# Mutating a minibinder against a Clostridium acetyltransferase

The target is a GNAT-family acetyltransferase from Clostridium.

Target sequence: MEEINIRKADVKDFNFIASLSKQMGYEVSIEDVVCRYSYMVNNSNSLLLVAEENQEVVGWIQSEVHSKLGKYNFAMISGLVVDKNHRNKGIGTELILNTEKWCNKRGCYGVSLSSGKERKEAHNLYKKLGYINKEKYYFFYKILNKVTR

Starting binder sequence: MKAEYMSKKDFEKFLKEVKKIFKEEKKKGKSNEEIFKALNELALKHNFLLSEEQAEKLKKVLSENLDGLDIELLPFQVGKKAYLIIKAKEED

A model of the two together, with the target as the first chain:
């Protein structure tokens, strides 16, 4: 019986995280992962979880708590990756559920995310887990600087 | 192909930079999280390993300046590049 272990990311996971991120088409070096982790590791509003199966990291999820006026703080899922050879095994579900547990412990009102229209399998997963698609809103952005740190 | 250990001279200089961060960031009223960010930005610029003695000395300096927080040093190496991440041990 194989067990999926959801836990906080650690430095031993960096090679796996970089490799998984490249599957999603990100140009990600291990140095990028190191830098991102260093910003998150002591930030109580950030969470990076990994899914471990047979001592290998096969998925990760990143989320951040965003303060809003009043009491309606949301955690936003900013990234979710599951290894292409391990999909449809409930790994994405476990990553999301553990993020929701973290949010509940913090007293967040809810969990939100943005997902590209082409990600139909992900959309079906979110709907199954009770997420509501608010199709009436547009996403706007403006690039100010093309270089990220 | 192997990261190098920091010389005694370079380590003492590194400790002076660490203490300078504490002085400057505390004067600005920065939170511990903001101070950790500055410390990690500094640490990532120094691409050397620390000896066990150096690591213990660094942990002591960090803990003393962070109200006795228990400090975890997370070294990570890829080829000749060594990285050090400074983390507060989790308490909740």
């Amino acid at each position: 019986m194989e067990e999926i272990n959801i836990r906080k990311a650690d430095v031993k996971d960096f090679n796996f995280i970089a490799s998984l991120s490249k599957q999603m088409g990100y140009e990600v070096s291990i140095e990028d992962v190191v830098c991102r982790y260093s910003y998150m590791v002591n930030n109580s509003n950030s969470l990076l979880l990994v899914a471990e199966e047979n001592q290998e990291v096969v998925g990760w999820i990143q989320s951040e708590v965003h303060s809003k006026l009043g009491k309606y703080n949301f955690a936003m899922i900013s990234g979710l990756v599951v290894d292409k050879n391990h999909r449809n095994k409930g790994i994405g579900t476990e990553l999301i559920l553990n993020t929701e547990k973290w949010c509940n412990k913090r007293g967040c009102y809810g969990v939100s995310l943005s997902s590209g229209k082409e990600r139909k399998e992900a959309h079906n997963l979110y709907k199954k887990l009770g997420y509501i698609n608010k199709e009436k809103y547009y996403f706007f952005y403006k690039i100010l600087n093309k270089v990220t740190r | 192909m192997k990261a190098e250990y920091m010389s005694k001279k370079d380590f003492e200089k590194f400790l002076k930079e660490v203490k300078k961060i504490f002085k400057e960031e505390k004067k600005k009223g920065k939170s511990n999280e903001e101070i950790f960010k500055a410390l990690n930005e500094l640490a990532l610029k120094h691409n050397f390993l620390l000896s066990e003695e150096q690591a213990e000395k660094l942990k002591k300096v960090l803990s003393e300046n962070l109200d006795g927080l228990d400090i975890e040093l997370l070294p990570f190496q890829v080829g000749k590049k060594a990285y050090l991440i400074i983390k507060a041990k989790e308490e909740d």

Every structure and binding effect described here is computed, not measured.

## E33→K/F76→L

If we introduce E33→K/F76→L into the starting design, the prediction is looser binding. In the binder's second helix, E33 rests against the target's N42 and N43 and hydrogen-bonds to S44, including its backbone. Lysine cannot accept hydrogen bonds and keeps only the contact with N43. On the binder's first strand, F76 covers a hydrophobic patch formed by the target's V11, F14, I30 and V34, whereas the smaller leucine reaches only F14. Either loss could explain the result, and the starting design remains the current lead.

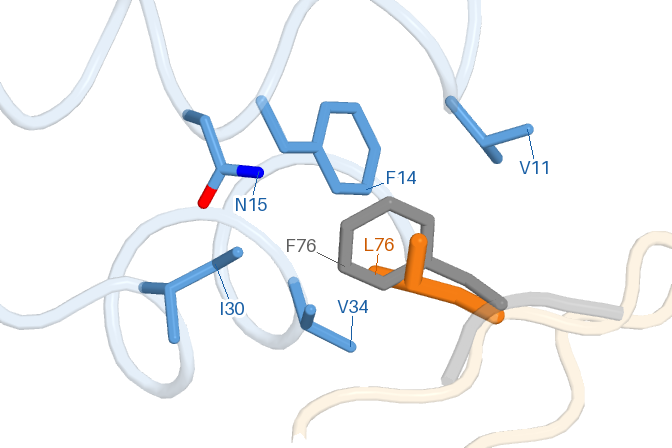
F76→L beside the target's V11, F14, I30 and V34, with the old side chain gray, the new one orange and target residues blue. Throughout, dashed lines are the polar contacts of just the one model drawn; the discussion ignores those that don't recur across predictions.

## F36→D/E41→Q/K81→R

In the presence of F36→D/E41→Q/K81→R, predicted binding is diminished. Aspartate still meets the target's N42, but puts a small charged group where the second helix had a broad nonpolar one. Further along that helix, Q41 gives up the glutamate's contact with the target's Y39. On the second strand, R81 keeps the positive charge but not the salt bridge to the target's E31. Even conservative mutations can shed contacts, and none of these is kept.

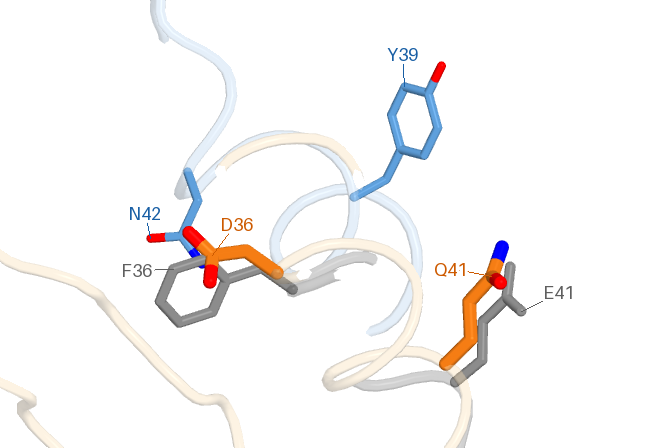
F36→D and E41→Q with the target's Y39 and N42.

## I85→V/A88→L/E90→Y

The short version for I85→V/A88→L/E90→Y: likely worse binding in the model. On the binder's second strand, V85 touches the same target residues as isoleucine (F14, Y37 and S38), and L88 preserves the backbone hydrogen bond to the target's N42. In the following loop, Y90 trades a salt bridge with the target's K8 for a hydrogen bond to the backbone of N42.

Elsewhere, some hydrophobic contacts rearrange, and the binder's E33 loses its hydrogen bonds to the target's S44. That indirect loss may matter, as may the smaller volume of valine. The current lead stands.

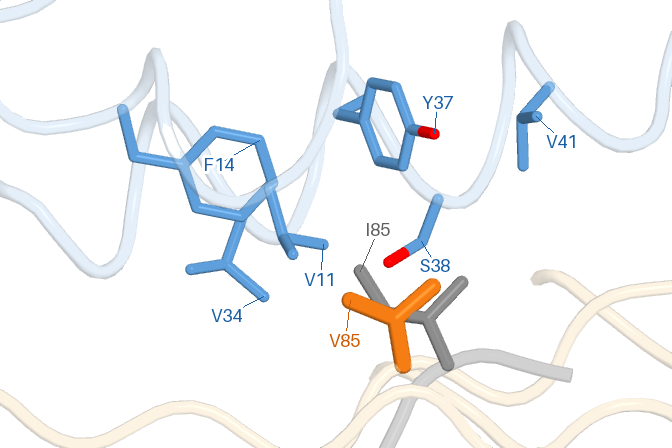
I85→V among the target's F14, Y37, S38 and their neighbors.

## E33→D/L44→Y

E33→D/L44→Y is worth a look, because it is predicted to impair binding. Aspartate has the charge of glutamate but is one methylene shorter, and it only grazes the target's N42, N43 and S44. Reach therefore seems to count alongside charge. Also in the second helix, L44 lies against the target's C35, while tyrosine leaves that contact and merely brushes E31. Both positions loosen their hold, and the pair is set aside.

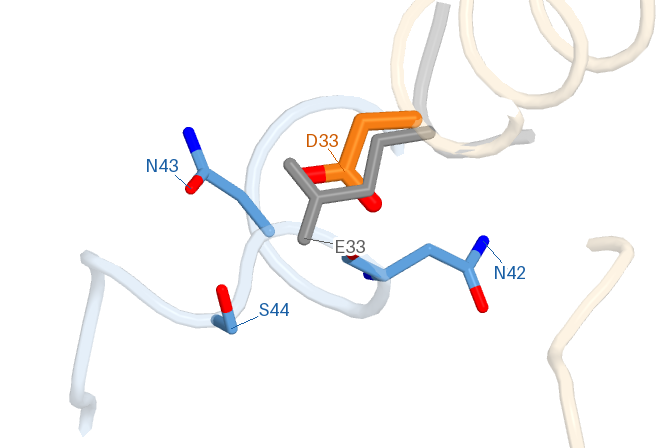
E33→D facing the target's N42, N43 and S44.

## E33→R/E41→Q

If we introduce E33→R/E41→Q, we can expect looser binding. Like lysine, R33 contacts only the target's N43 and forms no hydrogen bond with S44. A backbone NH or a serine hydroxyl can donate to a carboxylate, so this loop plausibly prefers an acceptor to a long cationic donor. Meanwhile, the binder's Q41 retains only faint contact with the target's Y39. The current lead keeps both glutamates.

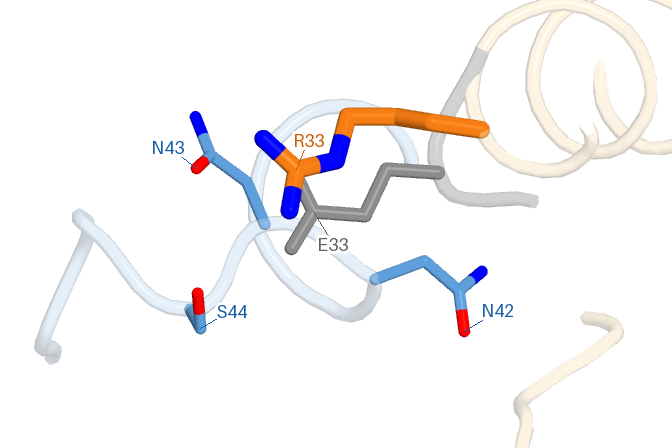
E33→R alongside the target's N42, N43 and S44.

## P75→L/E90→T

In the presence of P75→L/E90→T, computed binding appears essentially unaffected. P75, on the first strand, hardly reaches the target's V11, and leucine makes no lasting contact. T90 abandons the salt bridge to the target's K8, and the binder's F76 slips off the target's I30. Salt bridges open to water often contribute little, which may be the case here, although one mutation could be masking the other. Neither is adopted.

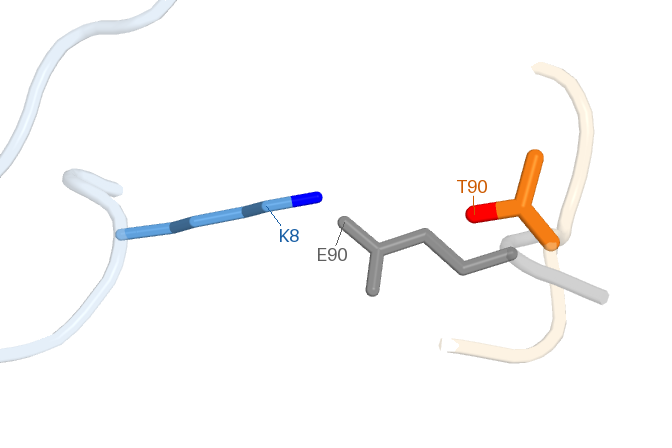
E90→T near the target's K8.

## F11→Y/Q77→E

The short version for F11→Y/Q77→E: likely better binding, by prediction. Neither binder position, 11 in the first helix or 77 on the first strand, holds a stable contact with the target before or after. The binder's L44 gains the target's V34, but F76 loses the target's I30, and Y83 loses its hydrogen bond and packing with the target's E31.

These contacts do not explain the gain. An effect on the binder's own fold is possible but unproven. This variant becomes the current lead.

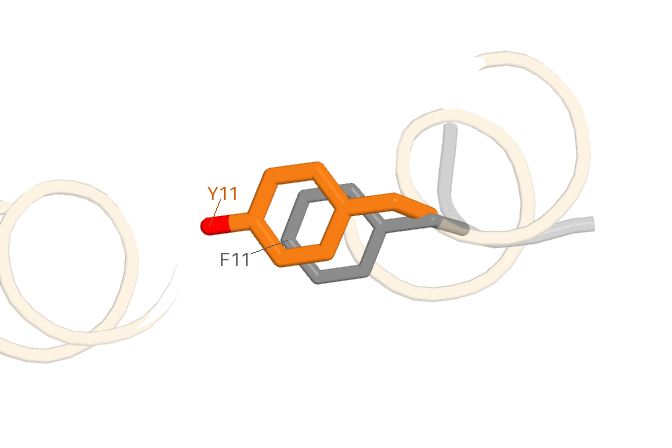
F11→Y, with no target residue close enough to be drawn.

## E33→L/F36→H/K37→M

E33→L/F36→H/K37→M merits attention, because it is predicted to impair binding severely. The variant cannot be placed reliably on the target, so only the old contacts can guide us. Leucine has no way to reproduce the hydrogen bonds from E33 to the target's S44. Histidine makes the contact with the target's N42 more polar, and methionine removes the charge from a side chain that lay against the target's Y39. Altering this much of one helical face may be more than it tolerates. The current lead is unchanged.

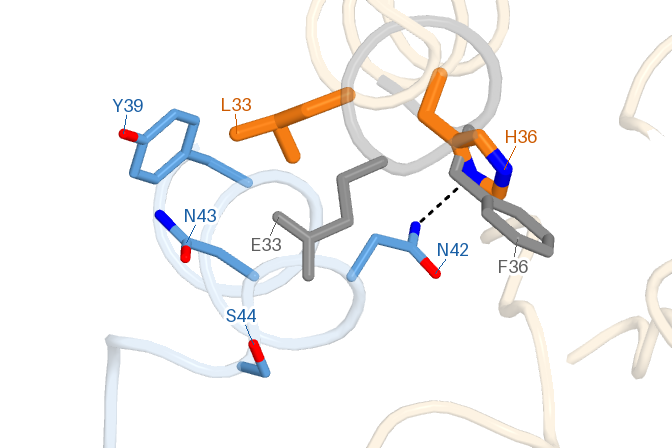
E33→L and F36→H with the target's Y39, N42, N43 and S44.

## N40→D/K87→E

If we introduce N40→D/K87→E, the prediction is far looser binding, again without a trustworthy binding pose. In the current lead, N40 on the second helix lightly touches the target's S38 and N42, and K87 on the second strand leans on the target's V41. Aspartate lacks the amide's hydrogen-bond donor, and glutamate offers less aliphatic chain than lysine. Both also add negative charge near the middle of the interface, where shedding water may be costly. Their effects cannot be separated, and both are dropped.

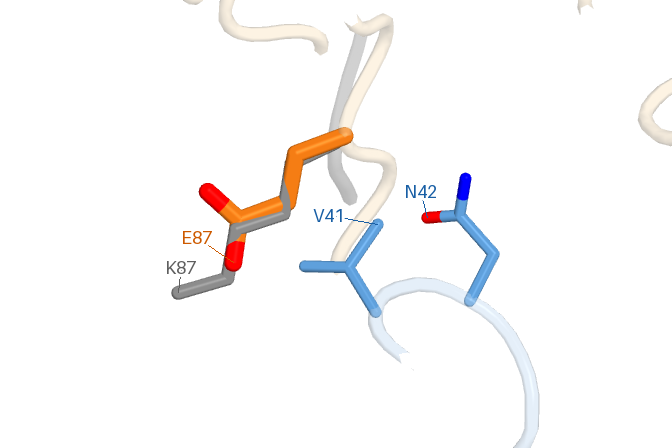
K87→E next to the target's V41 and N42.

## F36→M/N47→T/F48→K

In the presence of F36→M/N47→T/F48→K, predicted binding is enhanced. Methionine keeps the contact with the target's N42 using a flexible, nonpolar side chain. Binder loop positions 47 and 48 stay clear of the target in both designs.

Along the second helix, E33 now also nestles against the target's S44, N40 hydrogen-bonds to the backbone of the target's S38, and L44 shifts from the target's V34 to C35. The helix may be seating better, though no single mutation can claim the credit. All three enter the current lead.

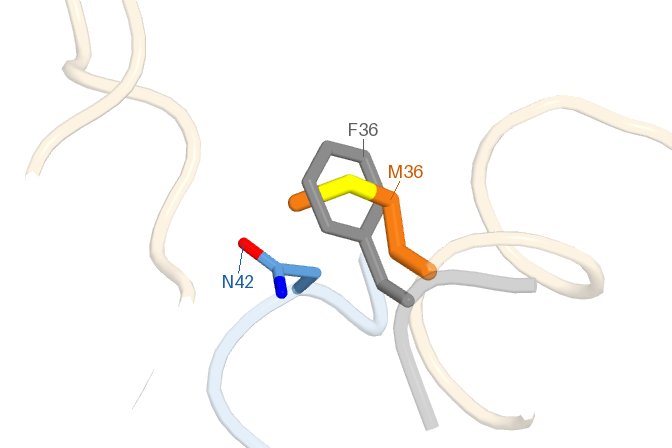
F36→M against the target's N42.

## E41→Q/L44→P/F76→W

The short version for E41→Q/L44→P/F76→W: much worse binding is expected. Taken alone, W76 looks attractive. It retains the target's F14, I30 and V34, and adds packing and a hydrogen bond with V11, the latter to its backbone.

However, P44 forfeits leucine's contacts with the target's C35, S38 and Y39, and Q41 scarcely meets Y39. The binder's E33 and V78 also lose some packing. Proline lacks a backbone NH and tends to distort helices, so it is a natural suspect, but tryptophan is not cleared. The variant is discarded.

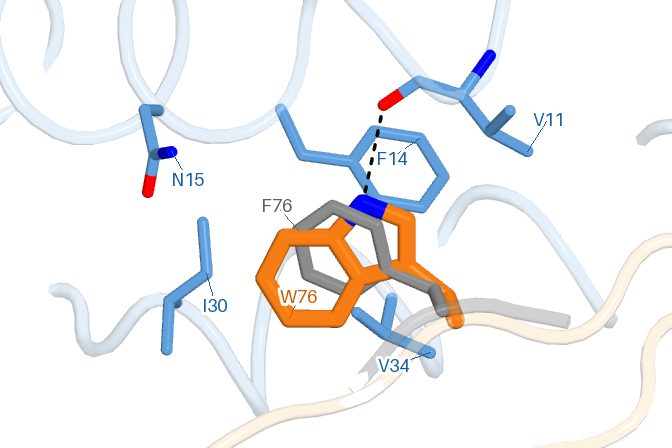
F76→W over the target's V11, F14, I30 and V34.

## Y11→F/F76→Y/V78→N

Y11→F/F76→Y/V78→N is worth examining, because it sharply impairs predicted binding. No dependable pose emerges. In the current lead, F76 covers the target's F14, I30 and V34, and its strand neighbor V78 also touches I30. A hydroxyl and an amide here would bring polar groups onto a hydrophobic surface, perhaps without partners to replace water. The variant also reverses the earlier mutation at binder position 11, which may contribute. The current lead holds.

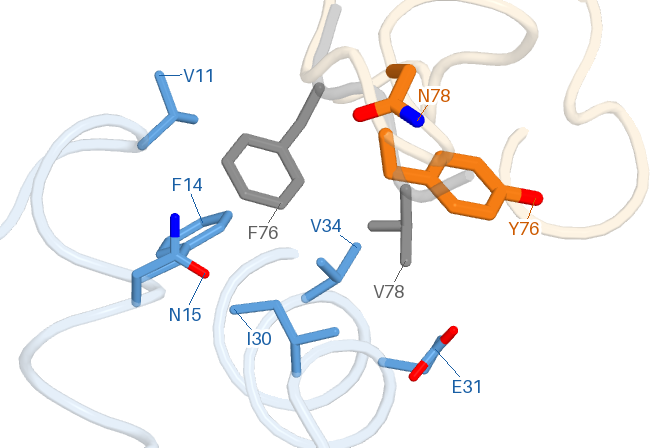
F76→Y and V78→N, laid onto the current lead's pose, with the target's V11, F14, I30 and V34.

## L74→I/F76→N/I85→F

If we introduce L74→I/F76→N/I85→F, the model gives looser binding. On the first strand, I74 preserves the contact with the target's V11. The small, polar N76 touches the target's V11 and F14 but leaves I30 and V34. From the second strand, F85 spreads onto the target's V11 and V34 while keeping F14, Y37 and S38.

That wider coverage does not rescue the variant. The binder's E33 also loses the target's N43 and part of its hold on S44, suggesting that repacking the hydrophobic patch disturbs the polar site. Nothing is carried forward.

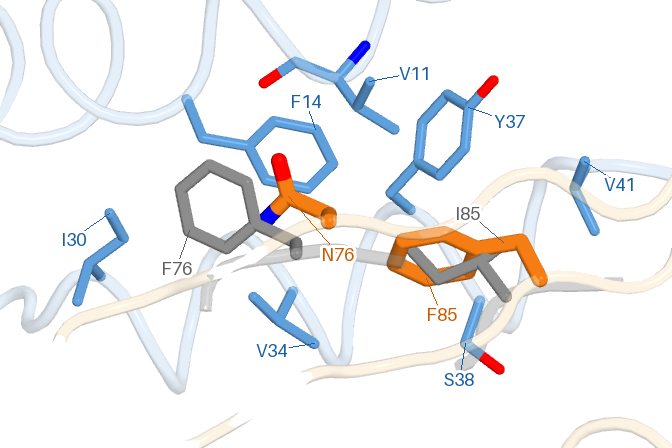
I85→F and F76→N amid the target's V11, F14, I30, V34, Y37 and S38.

## L44→F/P75→V

In the presence of L44→F/P75→V, binding appears enhanced in the prediction. Leucine touched the target's C35, S38 and Y39, while phenylalanine settles on V34 and C35, a more uniformly nonpolar surface. Tyrosine did not settle there earlier, perhaps because of its hydroxyl or the E33→D that accompanied it.

The binder's V75 only skims the target's V11, but valine suits a strand better than proline and may steady it. E33 loses its packing on the target's S44 while keeping the hydrogen bonds. Either mutation could supply the gain, and both join the current lead.

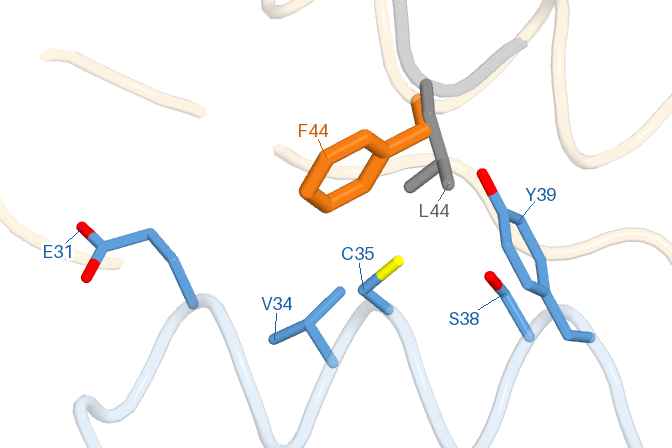
L44→F near the target's V34, C35, S38 and Y39.

## I85→L/A88→Q

The short version for I85→L/A88→Q: the model points to worse binding. L85 still touches the target's F14, Y37 and S38, and Q88 keeps the backbone hydrogen bond to the target's N42, so the contacts do not account for the decline. Isoleucine may offer a particular fit of size and branching, or position 88 may prefer a small side chain. The current lead retains I85 and A88.

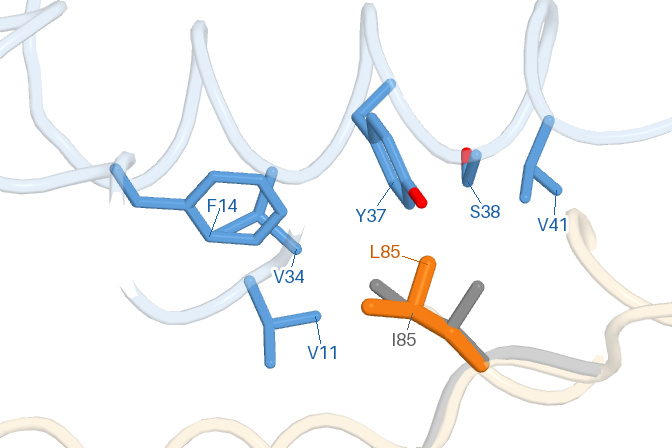
I85→L beside the target's F14, Y37, S38 and surrounding residues.

## E33→R/Y83→F/A88→R

E33→R/Y83→F/A88→R is worth a look, because it weakens computed binding. On the second strand, F83 lies on the target's E31 and V34 just as tyrosine did, and R88 maintains the backbone hydrogen bond to the target's N42. The binder's K81 even regains its salt bridge with the target's E31. R33, however, only skirts the target's N42, N43 and S44. The missing hydrogen bonds to S44 are the most evident cost, and the variant is not kept.

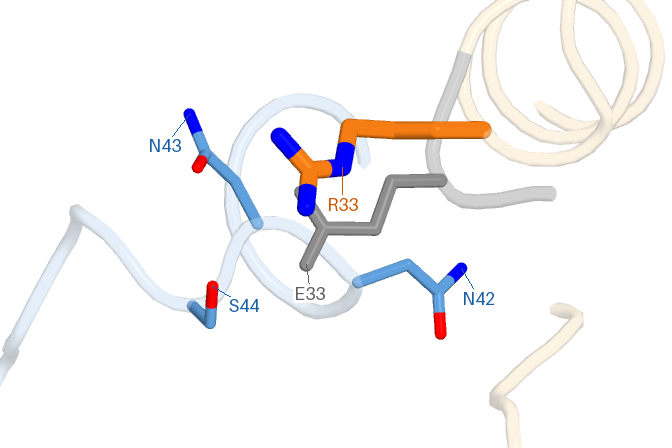
E33→R by the target's N42, N43 and S44.

## The final design

The best design carries F11→Y/Q77→E, F36→M/N47→T/F48→K and L44→F/P75→V. It is predicted to bind far better than the starting design, with a confidently modelled interface.

Final binder sequence: MKAEYMSKKDYEKFLKEVKKIFKEEKKKGKSNEEIMKALNELAFKHTKLLSEEQAEKLKKVLSENLDGLDIELLVFEVGKKAYLIIKAKEED

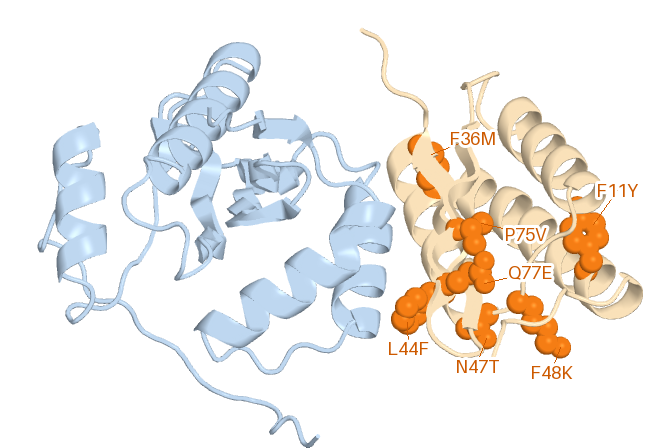
The final complex, with the target pale blue, the binder pale orange and side chains that differ from the start as orange spheres.

## What this target wants from a binder

The predictions favor nonpolar cover for the target's V11, F14, I30, V34, C35 and Y37. The binder supplies it with phenylalanines at 44 and 76, leucine at 74, isoleucine at 85 and the ring of Y83. Every variant that replaces F76 or I85 fares worse, whether the new side chain is larger or smaller.

At the target's N42–S44 loop, they favor a hydrogen-bond acceptor with the reach of glutamate at binder position 33, and an uncharged, nonpolar side chain such as methionine at 36. The binder's I86 and A88 hold the target's N42 through their backbones, and no variant with a larger residue at 88 does as well. Nearby, the favored arrangement has the binder's N40 hydrogen-bonding to the target's S38, K37 and E41 against the target's Y39, and K87 against the target's V41. The salt bridges from the binder's K81 and E90 seem less important.

The predictions argue against a basic, shorter or nonpolar residue at binder position 33, polar groups at 76 and 78, proline within the second helix, and added acids at 36, 40 and 87. Because mutations always come in groups, each of these preferences is an inference from the pattern across variants.